Substitutions in a minibinder against a DUF5678 domain-containing protein

The target was a DUF5678 domain-containing protein: MASADVDRIIEEARRLPPDDKRRLREALDREEQAKVQPSDRAVDLSRELRWIEEHRSEYAGQWVAVRGDRLLSNGPNGKEVYEAARAAGDESPFVTRIEPTDDLPFGGW

Starting binder: SFPYDAEELIDLIDERAKHFYEAGAVSRFVAALKYQIRKYERWERKNPKLAKDPDFRKVLRELIRLRKKFKKLQQ

Predicted complex (target, then binder):
């Protein structure tokens, strides 16, 4: 969106009747409020799983703790990784080991 | 063989279940359990020695038990 288009939209909003300005402000506040808390009850782990797939080669063989598209902690010990993420303030981080491949990582043939 | 101590890993899984429940993140934990169970079942199919490993069986059984429990909590 060009800067001139944004300015035009702002100018049009300023000309609204007072009741319509209030309605617009309330709708924008609701939209921001909804974005602040995407519901954990409704959210699958699609963002976390996408992050894992995108970084699989980088963290192969490690444990990761992830929230959305953010890495919270990583390392060789899953308990330490989980505890570090909780210490950073995430009560329920998604923690998993990243396997080097989709095939079995255990050495036994 | 399964490279982890099953009792330690199960303790971590159970502790996570408690934290997710206390945080109200029931659906998020169901999703996490589904991901882990799918991963373990893929390993089971591809590695017959692992499928017979008692520690592997213990961890997979605990994941399945928790998925059942948490799915009831969603309703």
């Amino acid at each position: 969106m060009a800067s001139a288009d944004v300015d035009r939209i702002i100018e049009e909003a300023r000309r609204l009747p007072p009741d319509d300005k209030r309605r617009l402000r309330e709708a924008l506040d609701r939209e921001e409020q909804a974005k602040v808390q995407p519901s954990d009850r409704a959210v699958d782990l699609s963002r976390e799983l996408r992050w894992i797939e995108e970084h699989r080669s980088e963290y192969a063989g490690q444990w990761v703790a992830v929230r959305g598209d953010r890495l919270l902690s990583n390392g060789p010990n899953g308990k330490e990784v989980y505890e570090a993420a909780r210490a950073a303030g995430d009560e329920s981080p998604f923690v998993t080991r990243i396997e080097p491949t989709d095939d079995l990582p255990f050495g036994g043939w | 063989s399964f490279p982890y101590d099953a009792e330690e890993l199960i303790d971590l899984i159970d502790e996570r279940a408690k934290h997710f429940y206390e945080a109200g993140a029931v659906s998020r934990f169901v999703a996490a359990l589904k991901y882990q169970i799918r991963k373990y079942e893929r390993w089971e199919r591809k590695n017959p020695k692992l499928a017979k490993d008692p520690d592997f069986r213990k961890v997979l059984r605990e994941l399945i038990r928790l998925r059942k429990k948490f799915k009831k909590l969603q309703q």

Nothing was measured in the laboratory; all structures and outcomes were computed predictions.

1. E15M outperformed the starting binder in silico. The glutamate, in helix 1, had no stable partner, whereas methionine lay against target Y82. A flexible, nonpolar side chain probably suited this aromatic ring better than a charged one. The mutant became the baseline.

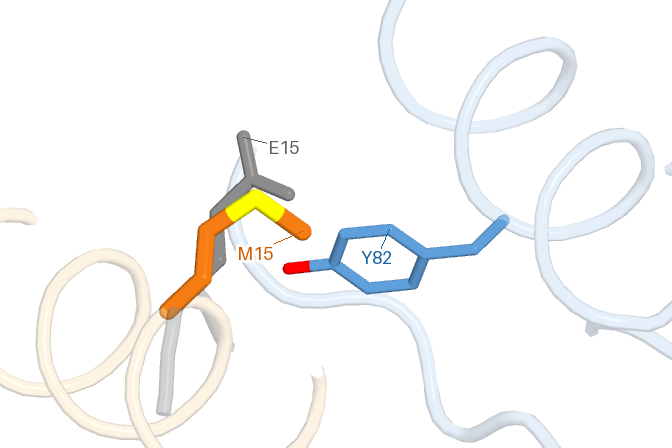
E15M beside target Y82, with the old side chain gray, the new one orange and the target blue. Throughout, dashed lines are the polar contacts of just the one model drawn; some don't hold up in repeat predictions, and the text doesn't count them.

2. A32W underperformed the baseline and was dropped. Like alanine, tryptophan at this helix 2 position touched target F94, and it added a hydrogen bond to the target backbone at V95. Its bulk may have cost more than that bond returned.

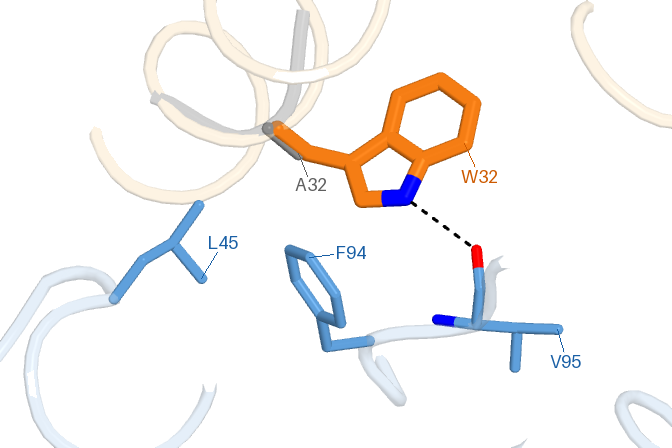
A32W near target L45, F94 and V95, with the old binder overlaid on the new pose.

3. W43H was expected to hurt and was not kept. The helix 2 tryptophan had rested against target loop residues L104, P105 and F106. Histidine retained only F106 of these and hydrogen-bonded to target E99, apparently a poor exchange for the lost nonpolar contact.

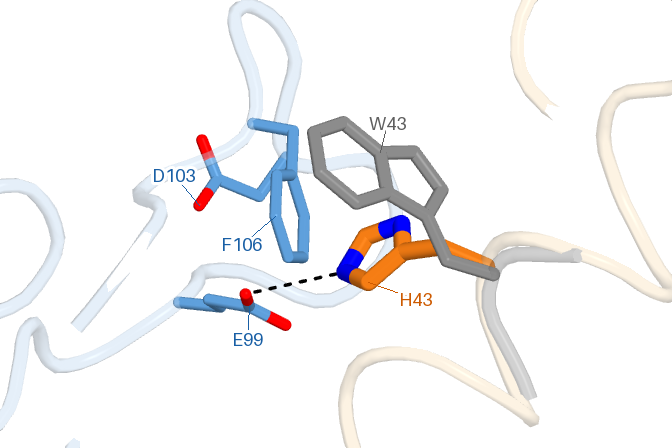
W43H near target E99, D103 and F106, with the old binder overlaid on the new pose.

4. With H19D+Q36M+R42N, the modelled interface deteriorated sharply, and the baseline stood. Binder D19 gained a salt bridge to target R86, but M36 traded a hydrogen bond to target T96 for contact with G108, and N42 lost a marginal contact with target D102. The binder shifted, and its K39 lost bonds to target E99 and the R97 backbone. This disruption plausibly outweighed the new salt bridge, although no single substitution could be blamed.

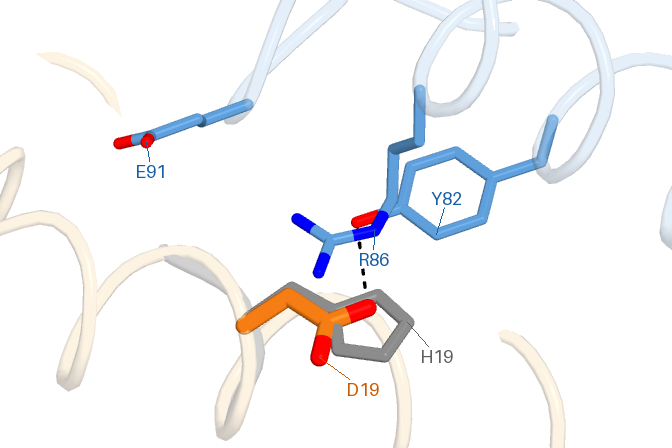
H19D near target Y82, R86 and E91, with the old binder overlaid on the new pose.

5. S27T underperformed in silico, so serine stayed. In helix 2, serine had only grazed target R41 and V43, while threonine made firmer contact with V43. The contacts did not explain the decline.

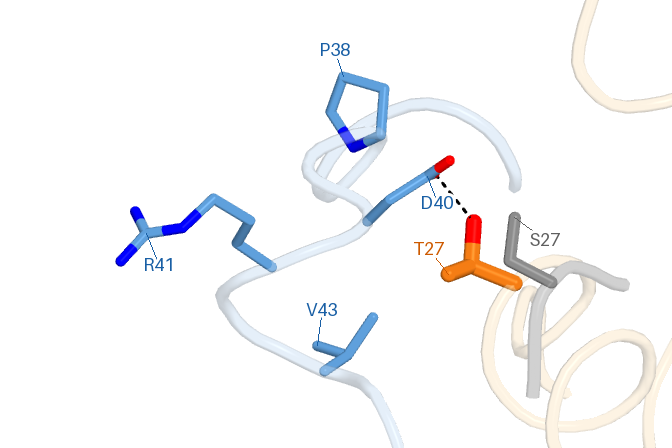
S27T among target P38, D40, R41 and V43.

6. F20L+Y35F+Q36I was expected to hurt severely and was discarded. In the baseline, binder F20 had touched target S92, Y35 had lain across target L49, F94 and T96, and Q36 had hydrogen-bonded to T96. The mutant could not be placed reliably on the target. Removing polar groups near T96 may have contributed, but the substitutions were not separated.

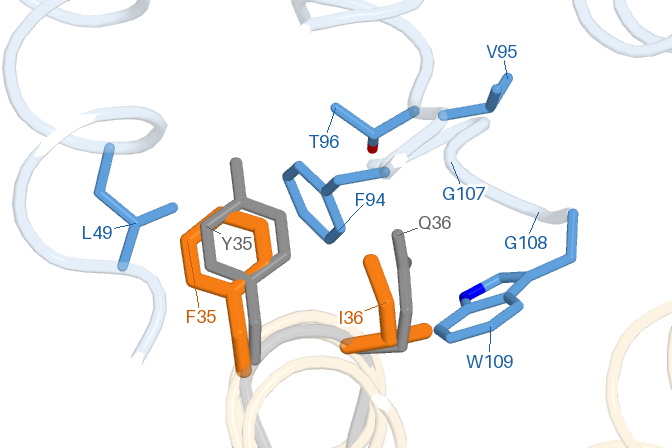
Y35F and Q36I near target L49, F94 and T96, with the mutant overlaid on the earlier pose.

7. F20Q underperformed the baseline in silico and was set aside. Glutamine preserved this helix 1 position's contact with target S92 and added hydrogen bonds to target Y82, S92 and the E91 backbone. However, the binder moved, parting its Y35 from target T96 and breaking the bonds from its K39 to target R97 and E99. The local gains seemed not to repay these losses along helix 2.

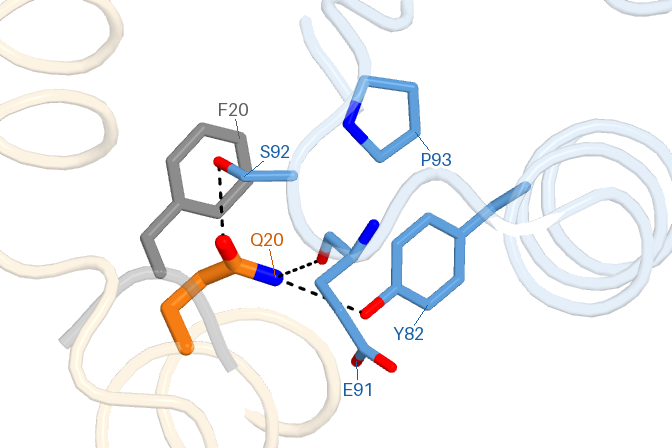
F20Q among target Y82, E91, S92 and P93.

8. L12F improved the modelled interface and joined E15M in the baseline. Leucine in helix 1 had reached only target K79, while phenylalanine also met W63, G78 and Y82. The larger ring probably filled this aromatic-lined site more completely. Elsewhere, binder F20, R42 and L50 gained contacts with target P93, D102 and P105, respectively.

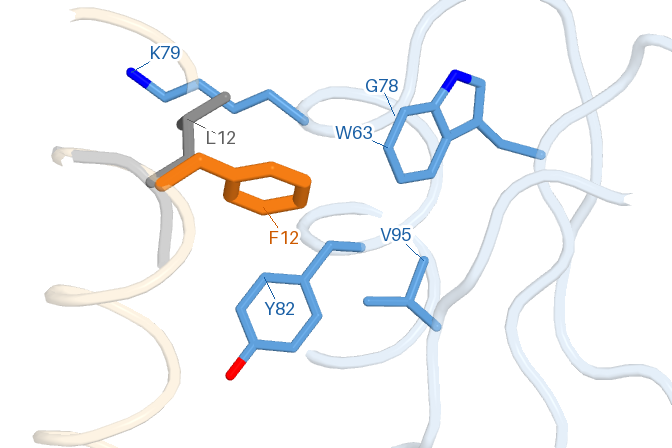
L12F near target W63, G78, K79 and Y82, with the old binder overlaid on the new pose.

9. H19D+K46R+E62R was expected to help, and all three substitutions were carried forward. In a shifted pose, binder D19 kept histidine's hydrogen bond to target Y82 and added a salt bridge to R86. In helix 2, R46 formed a salt bridge with target D103, which lysine had scarcely reached. Binder position 62 had no stable partner before or after. Charge pairing was a likely source of the gain, though no substitution could be credited alone.

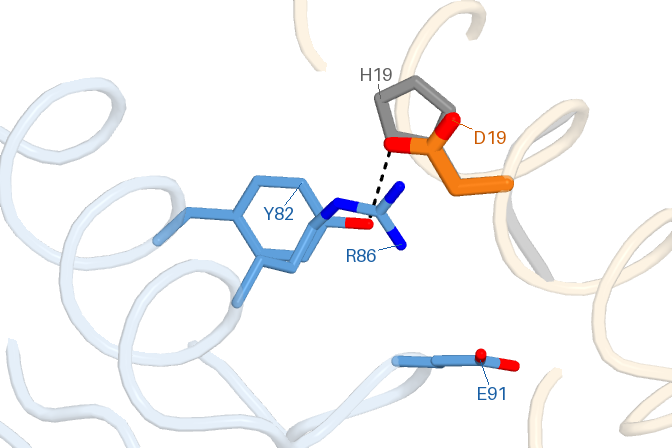
H19D beside target Y82, R86 and E91, with the old binder overlaid on the new pose.

10. F12Y greatly underperformed in silico, and phenylalanine was retained. Tyrosine hydrogen-bonded to the backbone of target K79 and stayed against Y82, but left W63 and G78 as the binder shifted. Satisfying the added hydroxyl may have drawn the ring out of its site.

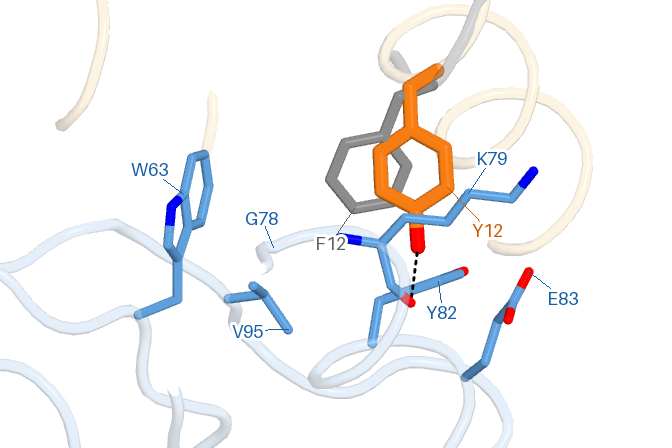
F12Y among target W63, G78, K79 and Y82.

11. D11N+R16I+R65K made little predicted difference and was not adopted. In helix 1, I16 still touched target Y82 but lacked arginine's hydrogen bond to the V95 backbone. Binder position 11 remained unengaged, and position 65 lost a faint contact with target R25. The backbone bond appeared dispensable, at least in this combination.

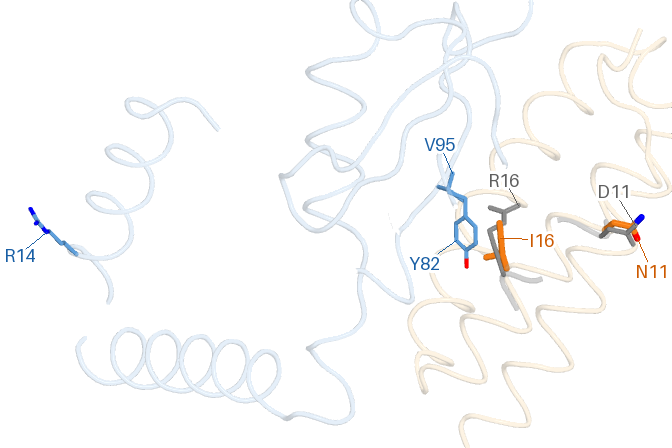
R16I and D11N with target R14, Y82 and V95.

12. The modelled interface deteriorated with the reversion F12L, so the baseline held. Leucine touched target W63, G78 and Y82 but not K79, and the shifted binder lost contacts with target P105 and F106. This supported the inference that phenylalanine fitted the site better.

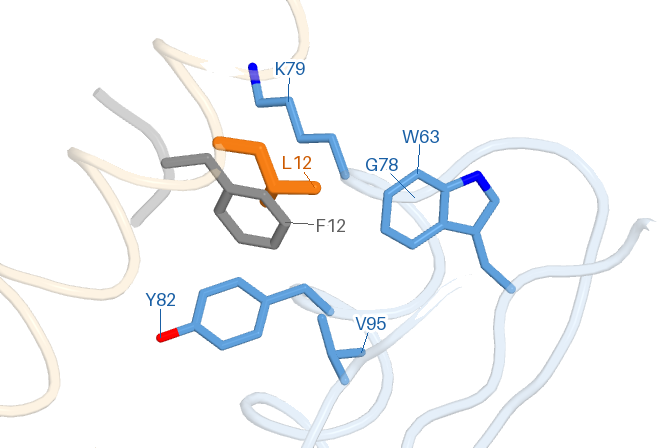
F12L among target W63, G78, K79 and Y82.

13. K69I roughly matched the baseline in silico and was not kept. Lysine in helix 4 had brushed target D29 and E32, whereas isoleucine met target I10 in an altered pose. Further contacts formed with target D7, I9 and A13, while binder L50 left target F106, with no net benefit.

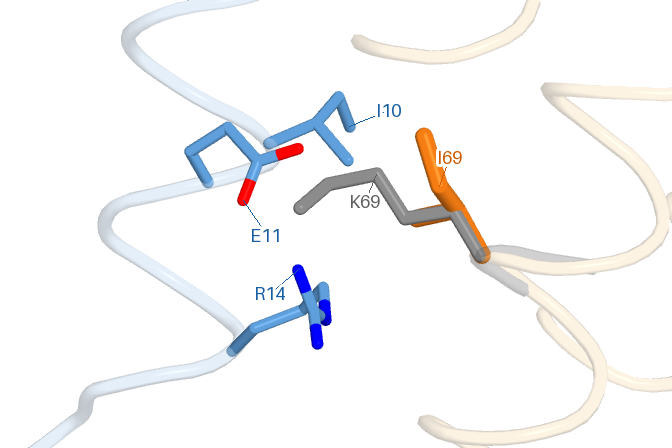
K69I near target I10, E11 and R14, with the old binder overlaid on the new pose.

14. W43M was expected neither to help nor to hurt, and tryptophan stayed. Methionine lay against target F106 in place of E99 and P105, and binder P3 and L50 lost their contacts with F106. Unlike histidine, it may have been hydrophobic enough to stand in for tryptophan along this loop.

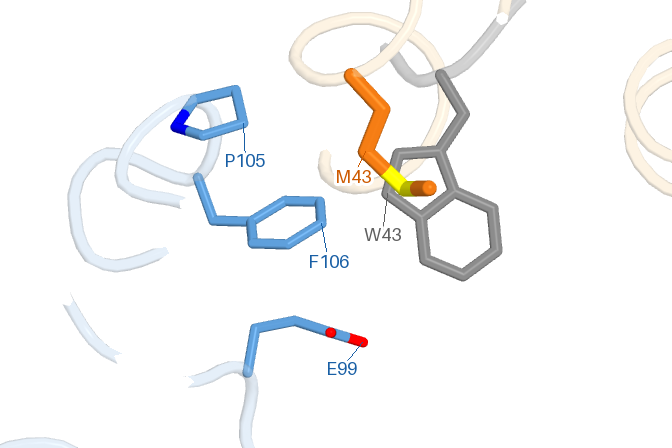
W43M beside target E99, P105 and F106.

15. P3W+W43F+R46H performed about as well as the baseline in silico and did not replace it. Binder loop position 3 moved from target F106 to G107. F43 kept tryptophan's contacts with target E99 and P105 and added L104, while H46 touched target D103 without the salt bridge. Either the changes mattered little, or gains and losses cancelled.

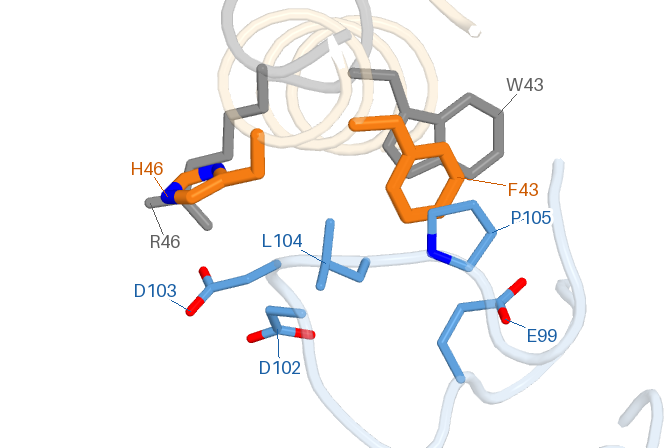
W43F and R46H with target E99, D103, L104 and P105.

16. P3W+A31V+A32Y underperformed in silico and was dropped. Binder W3 lost proline's contact with target F106. In helix 2, V31 reached target V43 as well as L45, and Y32 stayed against target F94, but K39 again lost its bonds to target R97 and E99. Together with A32W, this suggested that bulk here displaced the helix, although the individual effects were unresolved.

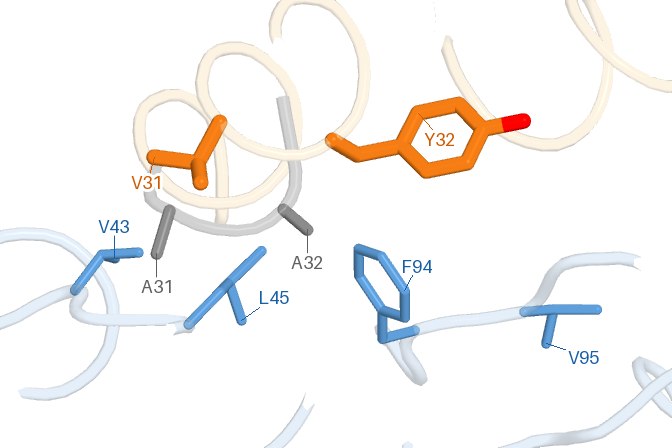
A31V and A32Y near target V43, L45, F94 and V95.

17. R57Q was predicted to be neutral and was not carried forward. The helix 4 arginine had lacked a stable partner, whereas glutamine hydrogen-bonded to target K21. In the shifted pose, binder E41 and R67 formed salt bridges with target R25 and E32, and binder Y4 left target R97. As with K69I, extra contacts with the target's N-terminal region brought no advantage.

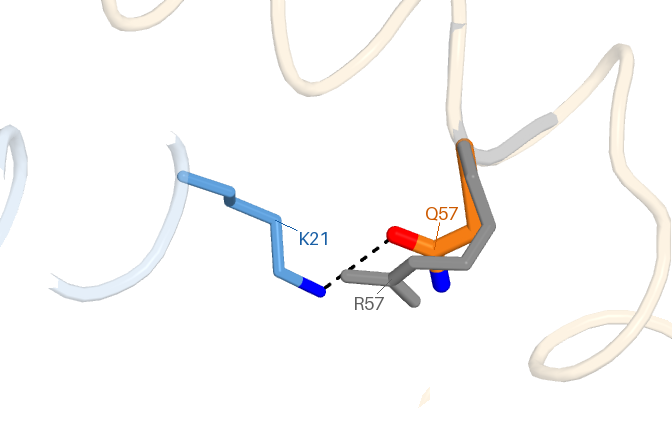
R57Q beside target K21, with the old binder overlaid on the new pose.

18. With D19S, the modelled interface deteriorated greatly, and aspartate was retained. Serine hydrogen-bonded to target R86 but lost both the salt bridge to it and the hydrogen bond to target Y82, and the binder shifted. The short, neutral side chain was probably unable to link these residues as aspartate had.

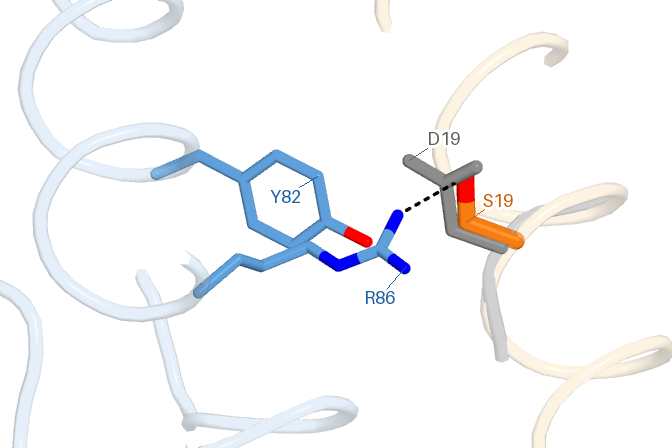
D19S near target Y82 and R86, with the old binder overlaid on the new pose.

The best design was mutant 9, which carried L12F+E15M+H19D+K46R+E62R, far outperformed the starting binder in silico and had a confidently predicted interface: SFPYDAEELIDFIDMRAKDFYEAGAVSRFVAALKYQIRKYERWERRNPKLAKDPDFRKVLRRLIRLRKKFKKLQQ

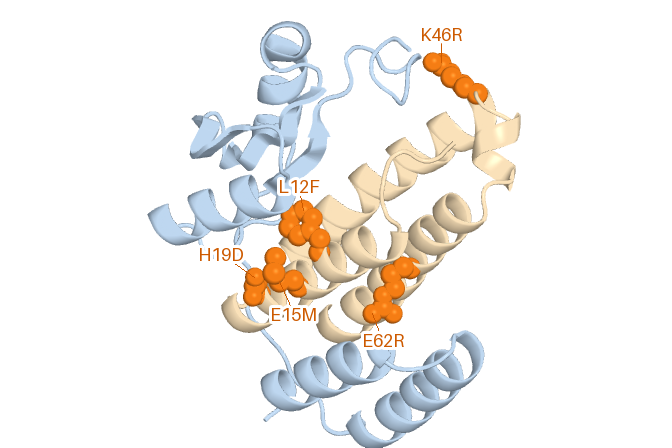
The final complex, with the target pale blue, the binder pale orange and the substituted side chains as orange spheres.

On binder helix 1, the predictions favored phenylalanine at position 12 against target W63, G78, K79 and Y82, methionine at 15 against Y82, and aspartate at 19 linking Y82 and R86. Phenylalanine was preferred to glutamine at position 20.

On helix 2, they favored small side chains at 27, 31 and 32, facing target V43, L45 and F94, most clearly alanine at 32. The best design kept Y35 and Q36 around target T96, and K39 bonded to target T96, E99 and the R97 backbone. These three binder residues were never varied alone, but several poorer mutants lost K39's bonds to R97 and E99. Position 43 suited a sizeable hydrophobic residue against the target loop from E99 to F106, while the salt bridge from binder R46 to target D103 was not shown to be essential.

The predictions disfavored tyrosine or leucine at binder position 12, serine at 19, threonine at 27, large aromatics at 32 and histidine at 43. New hydrogen bonds did not pay when they came at the cost of established contacts.